# Shaping a minibinder against a Pseudomonas nucleotidyltransferase domain protein

The starting design is a 63-residue minibinder that rests a loop and two helices against its target, a polymerase beta nucleotidyltransferase domain-containing protein from Pseudomonas.

Target sequence: MKKLDITIIKNAQRETAKLEFDRATSTLSIAFADGTQKTYSDIDIYVCFGLLRRDFNEVTFLCKGSKVNVYPSAMASQMSSGLVAYEVTMGEPDAKLVRIFDYEENNLTNDINEQIVYRNKWAESLQSH

Starting binder: MSLEELEKLVEKMAKGGGAYFLMFSLSTIEKHLEILKKEGLKEAYKIYKSAYEEAKKEIEELI

In silico complex, binder last:
Amino acid sequence: MKKLDITIIKNAQRETAKLEFDRATSTLSIAFADGTQKTYSDIDIYVCFGLLRRDFNEVTFLCKGSKVNVYPSAMASQMSSGLVAYEVTMGEPDAKLVRIFDYEENNLTNDINEQIVYRNKWAESLQSH
Amino acid sequence: MSLEELEKLVEKMAKGGGAYFLMFSLSTIEKHLEILKKEGLKEAYKIYKSAYEEAKKEIEELI
């Protein structure tokens, strides 16, 4: 079990939310400042984070894992439970590995499907068309 | 994916980016390695395998 604080925007104000997660069980819990708590288990922690963002769609999660252009490979999912993922740039075969809960303000989404679509478009951009 | 397409992919891997593995499930990666091995493409196998191992190492270092 690992504990980590993240920054969120809720009701137009920055506040701290407390995460707890376990790679061995692919479990993610969040506690908000108002006492609200939720726990998720799924194939990896990145998918758990997707479910969390879907449930609290009014909250902005200031995390690199929320960026439209960030998604874990199958290997990163297996090895890190998606705690490490690739940040991609259209047309560029090189990608940057990032920790999904590191701070980020830009280009965020609460919809994991948007991230999947972006990854697929990125892959298409590399087919030398 | 044809063998020709797989050989081209390996050439791109040699020039850059572990991010190509974003495109593949683990089972697909295993299938690519088996095809390269069965076809006797030793250099392509080594390149693919090396890129895979390097990507694993980078992930481990960040966890």

The binder's loop places Leu22 against target Ser73, Tyr86, Arg119 and Trp122. Its second helix meets target Met75 and Gln78, while its third covers Met75, Met79, Val84 and Leu97. All structures and binding effects here come from computation, not measurement.

## 1. L22H

Histidine replaces binder Leu22, which also hydrogen-bonds through its backbone to target Arg119. Predicted binding stays about level. His22 keeps target Tyr86, Arg119 and Trp122 but loses Ser73 and the bond, suggesting that those two contacts are dispensable here. Leucine stays.

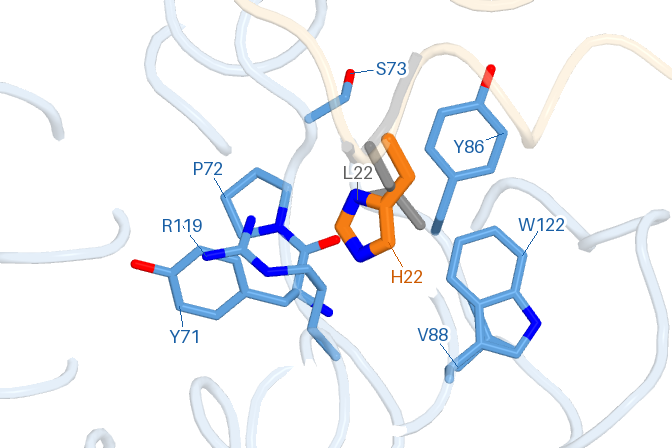
L22H near target Tyr86, Arg119 and Trp122, with the old side chain gray, the new one orange and target residues blue. These views use one predicted model apiece and draw its polar contacts as dashes; the text goes by what most predictions agree on, which may be fewer bonds.

## 2. A55I

Binder Ala55, touching target Met75 from the third helix, becomes isoleucine. Modelled binding moves neither up nor down appreciably. Ile55 still touches Met75, and gains and losses elsewhere may cancel. The mutation is dropped.

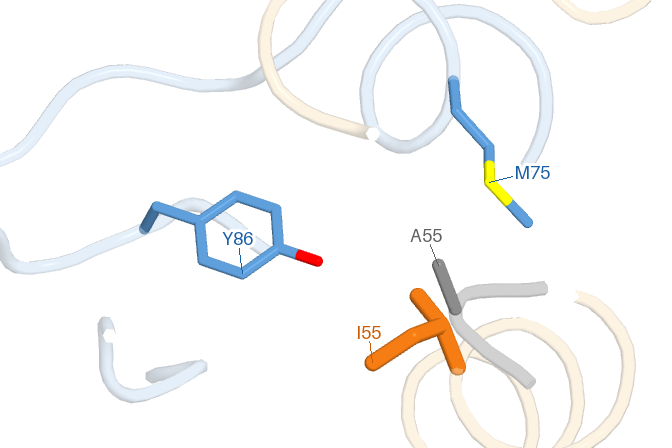
A55I beside target Met75 and Tyr86.

## 3. G17S+L26P

This candidate changes binder Gly17, whose backbone bonds to target Asp94, and Leu26, which lies against Met75 and Gln78. The binder's predicted hold is essentially unchanged. Ser17 trades the bond for contact with target Pro93, while Pro26 keeps leucine's partners, apparently an even exchange. Neither is kept.

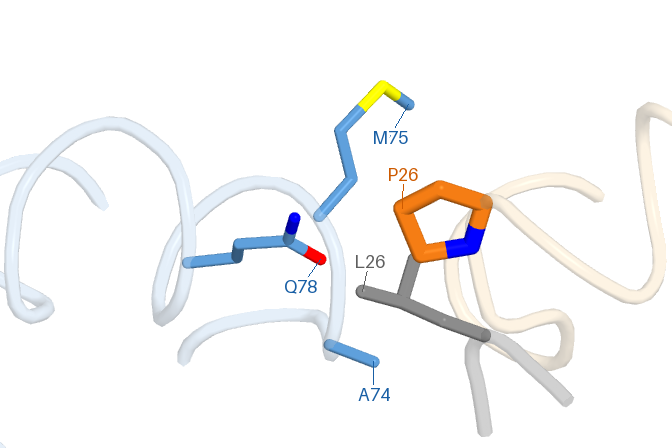
L26P beside target Ala74, Met75 and Gln78.

## 4. L22W+S25T

Binder Leu22, against target Arg119 and Trp122, becomes tryptophan, and Ser25, grazing Ala74, becomes threonine. The pair is a predicted upgrade and gives the best design so far. Trp22 contacts target Ser73, Arg119 and Trp122 and forms a backbone-to-backbone hydrogen bond with Ala74. Thr25 meets target Gln78, and binder Leu26 adds a backbone bond to Gln78 and contact with Met79. The larger ring and extra methyl may seat the loop better, though neither can be credited alone.

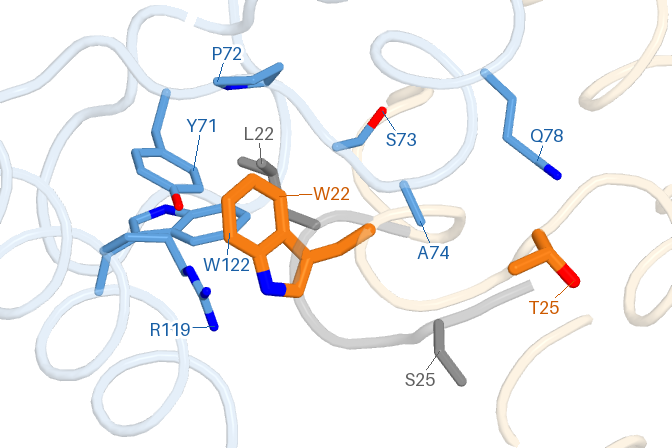
L22W+S25T among target Ser73, Ala74, Gln78, Arg119 and Trp122.

## 5. L26A

Binder Leu26, now touching target Met75, Gln78 and Met79, shrinks to alanine. The change is predicted to harm binding and is discarded. Ala26 reaches only target Ala74, and binder Trp22 loses Ser73 and Trp122. A methyl group seems too small to hold this region in place.

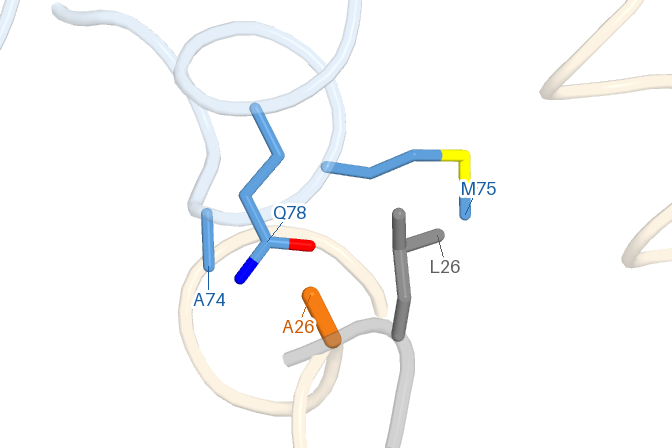
L26A near target Ala74, Met75 and Gln78, with the old binder laid onto the new pose.

## 6. L26W+E60A

The same Leu26 becomes tryptophan, while binder Glu60, resting on target Met79, becomes alanine. The model makes this a poorer binder than the best design so far. Trp26 contacts and hydrogen-bonds to target Gln78 but leaves both methionines, and Ala60 scarcely reaches Met79. Reduced methionine packing, from either mutation, may be the cost.

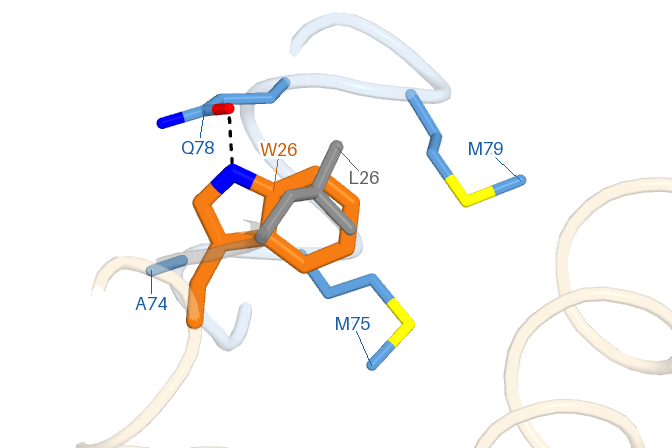
L26W near target Met75, Gln78 and Met79, with the old binder laid onto the new pose.

## 7. A19G

Binder Ala19, which touches target Trp122, loses its methyl group. Predicted binding holds roughly steady, so alanine stays. Gly19 makes a backbone hydrogen bond with target Pro93, and binder Tyr20 gains target Leu126, perhaps offsetting the lost packing.

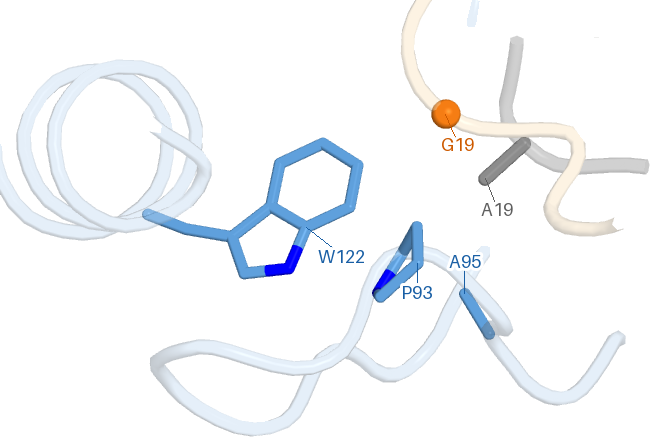
A19G near target Pro93, Ala95 and Trp122.

## 8. F24D

Aspartate replaces binder Phe24, which only brushes target Ala74 and Met75. Computed binding shows no clear movement, and the mutation is dropped. Asp24 is equally peripheral, which probably explains why a charge can replace an aromatic ring here.

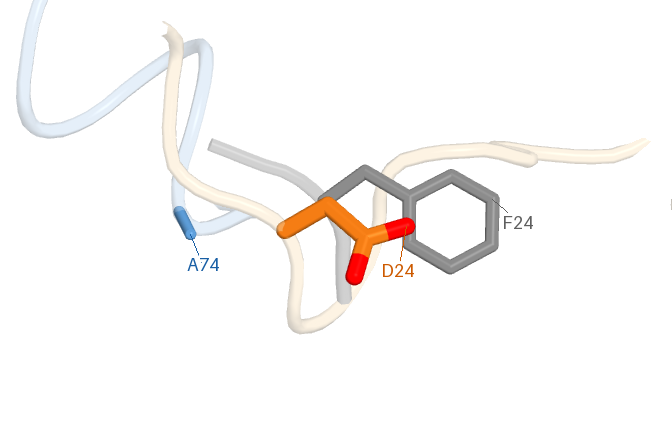
F24D beside target Ala74.

## 9. L26P

Proline alone now replaces binder Leu26, the partner of target Met75, Gln78 and Met79. The modelled hold is about the same, and leucine remains. Pro26 loses Met79 and the backbone bond but still lies against Met75 and Gln78. Keeping Met75 may be what separates it from alanine and tryptophan.

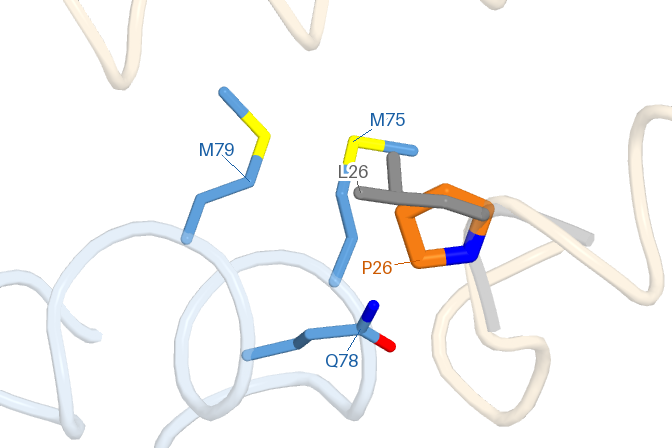
L26P beside target Met75, Gln78 and Met79.

## 10. W22L+T25L

Binder Trp22, against target Ser73, Arg119 and Trp122, reverts to leucine, and Thr25, against Gln78, also becomes leucine. This is a severe predicted downgrade and is discarded. The complex cannot be placed reliably, so contacts offer no explanation. Since the starting design accommodates Leu22, suspicion falls on Leu25, though only by inference.

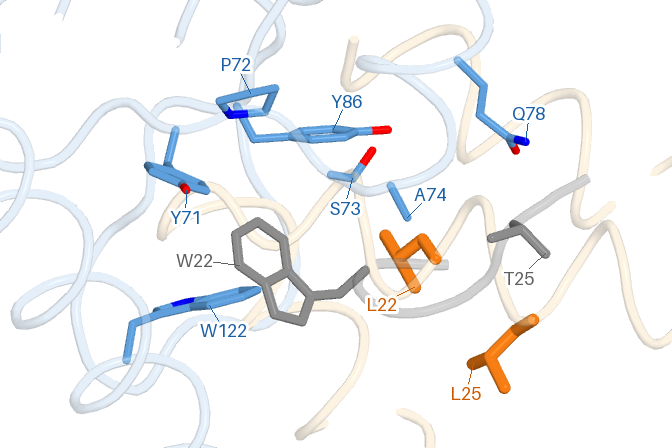
W22L+T25L laid onto the earlier design's pose, near target Ser73, Gln78 and Trp122.

## 11. G18P

Binder Gly18, at the fringe of target Tyr86, becomes proline. The mutation is expected to benefit binding and is carried forward. Pro18 only skims target Tyr86 and Asp94, while binder Ala19 gains target Pro93 and Trp22 gains Val88. Proline restricts the backbone, so it may favor a loop shape that suits the target.

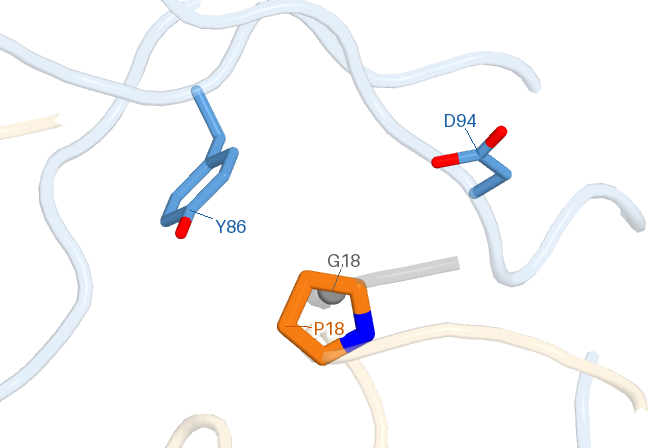
G18P near target Tyr86 and Asp94.

## 12. I59F

Phenylalanine replaces binder Ile59, which sits among target Met75, Ala76, Met79 and Leu97. The prediction is a far poorer binder, so isoleucine stays. The ring additionally reaches target Val84 and Tyr86, but binder Trp22 loses Pro72, Ser73 and Val88. Extra bulk beneath the helix may unseat the loop.

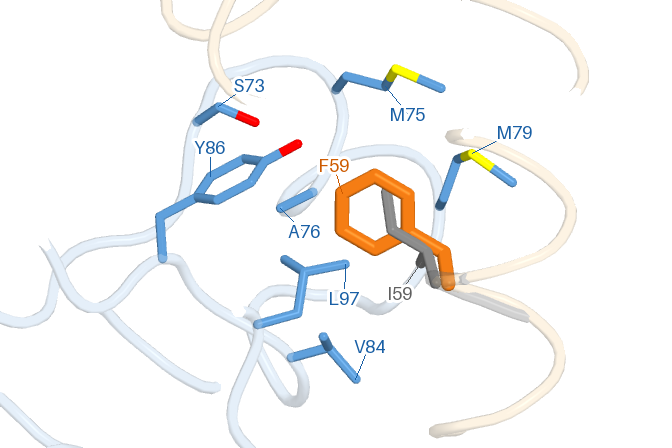
I59F among target Met75, Met79, Val84, Tyr86 and Leu97.

## 13. A19G

Binder Ala19, now following Pro18 and touching target Pro93 and Trp122, again becomes glycine. Predicted binding goes up, and the mutation is kept. As in candidate 7, Gly19 bonds to the backbone of target Pro93 and binder Tyr20 gains Leu126, so these contacts do not explain the different outcome. Glycine's flexibility may help only beside the rigid proline.

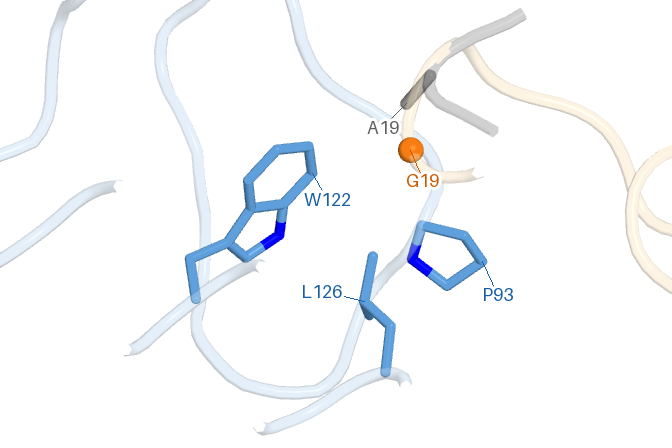
A19G near target Pro93, Trp122 and Leu126.

## 14. L26D+L62R

Charges replace binder Leu26, on target Met75, Gln78 and Met79, and Leu62, on Val84, Leu97, Val98 and Arg99. Modelled binding moves sharply downward, and both leucines stay. Asp26 hardly reaches the target, while Arg62 keeps Val84 and Leu97 but loses the rest, including a backbone bond to Arg99. Both largely nonpolar patches probably disfavor charge, but the effects cannot be separated.

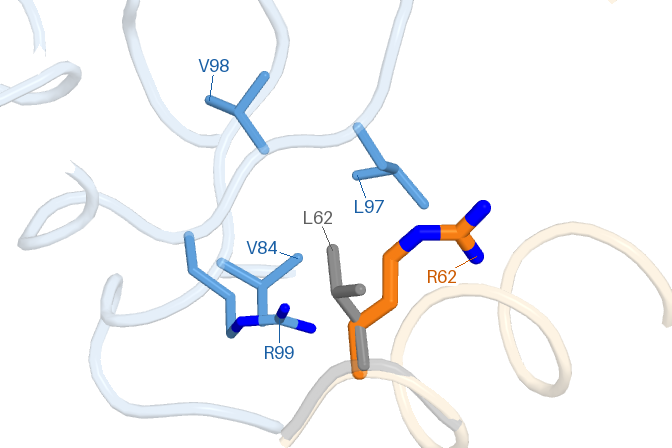
L62R beside target Val84, Leu97, Val98 and Arg99.

## 15. A55Y

Binder Ala55, facing target Met75, becomes tyrosine. The predicted hold is much weaker, and the mutation is dropped. Tyr55 extends to target Tyr86 and Leu97, while binder Pro18 loses Tyr86 and Leu62 loses Val98. The ring may crowd a space that tolerates isoleucine in the starting design.

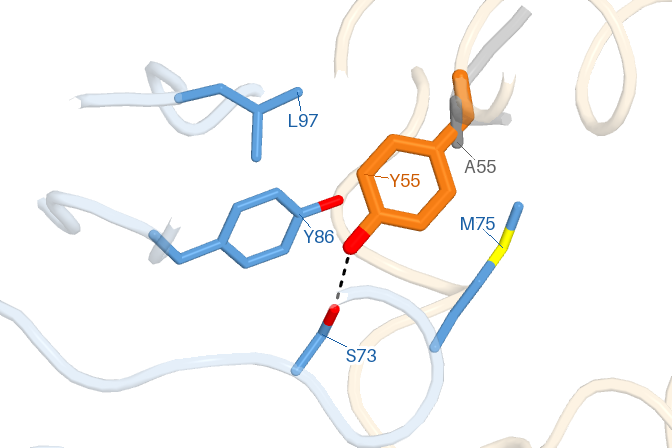
A55Y among target Met75, Tyr86 and Leu97.

## 16. G16R+A55L

Binder Gly16, grazing target Pro93 and Asp94, becomes arginine, and Ala55, on Met75, becomes leucine. Together they are a large computed downgrade, and neither is kept. Arg16 meets Pro93 and Leu55 keeps Met75, but binder Pro18 loses target Tyr86 and Asp94, and Leu62 loses Val98. Either an altered loop or a crowded helix could be responsible.

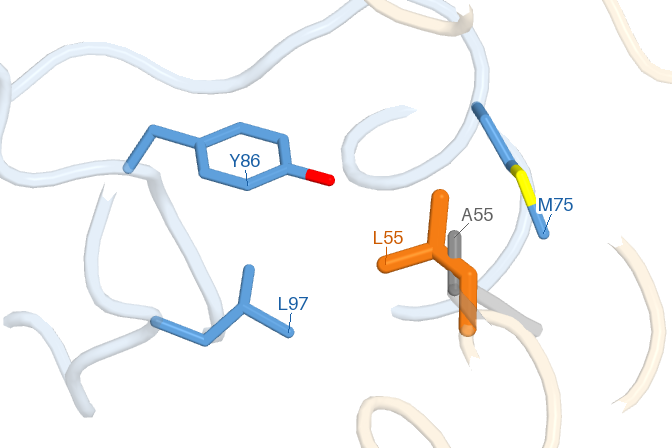
A55L near target Met75, Tyr86 and Leu97.

## 17. W22E

Glutamate replaces binder Trp22, which contacts target Ser73, Arg119, Trp122 and Ala123. The mutation is predicted to be strongly detrimental and is discarded. Glu22 forms a salt bridge with Arg119 and keeps the backbone bond to target Ala74, yet loses Ser73 and Ala123. Binder Gly19 and Tyr20 also release target Pro93 and Leu126, respectively. Charge pairing apparently cannot replace the ring's broad packing.

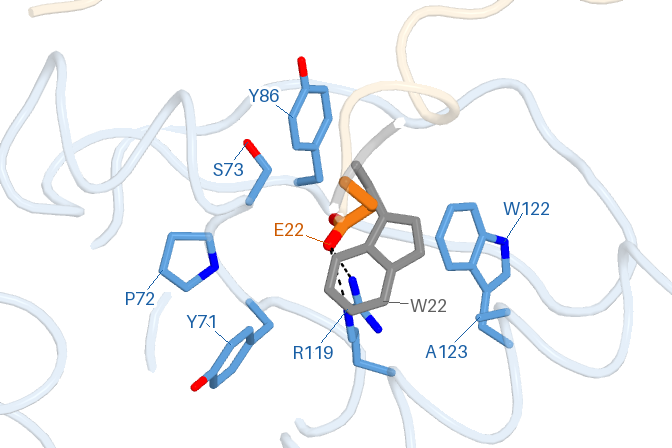
W22E among target Ser73, Arg119, Trp122 and Ala123.

## What the target favors

The best design overall is candidate 13, carrying G18P+A19G+L22W+S25T. It is predicted to bind far better than the starting design, with a confidently modelled interface.

Final binder: MSLEELEKLVEKMAKGGPGYFWMFTLSTIEKHLEILKKEGLKEAYKIYKSAYEEAKKEIEELI

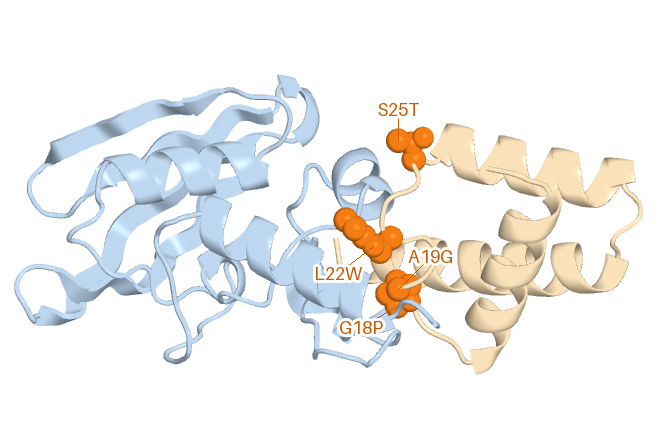
The final complex, with the target pale blue, the binder pale orange and side chains that differ from the start as orange spheres.

In the binder's loop, the predictions favor tryptophan at position 22, against target Arg119 and Trp122, together with threonine at 25, against Gln78. They also favor rigid Pro18 followed by flexible Gly19, whose backbone bonds to target Pro93. Binder position 24 appears permissive.

On the helices, they favor nonpolar side chains of fitted size: leucine at 26 against target Met75 and Gln78, with proline tolerated, a small alanine at 55, isoleucine at 59 between the target's methionines, and probably leucine at 62 on its strands. They argue against aromatic rings at 55 or 59, alanine at 26 and glutamate at 22. Paired mutations also cast doubt on leucine at 25 or 55, arginine at 16, tryptophan at 26 and charge at 26 or 62. In these models, an added contact is seldom worth disturbing the joint fit of loop and helices.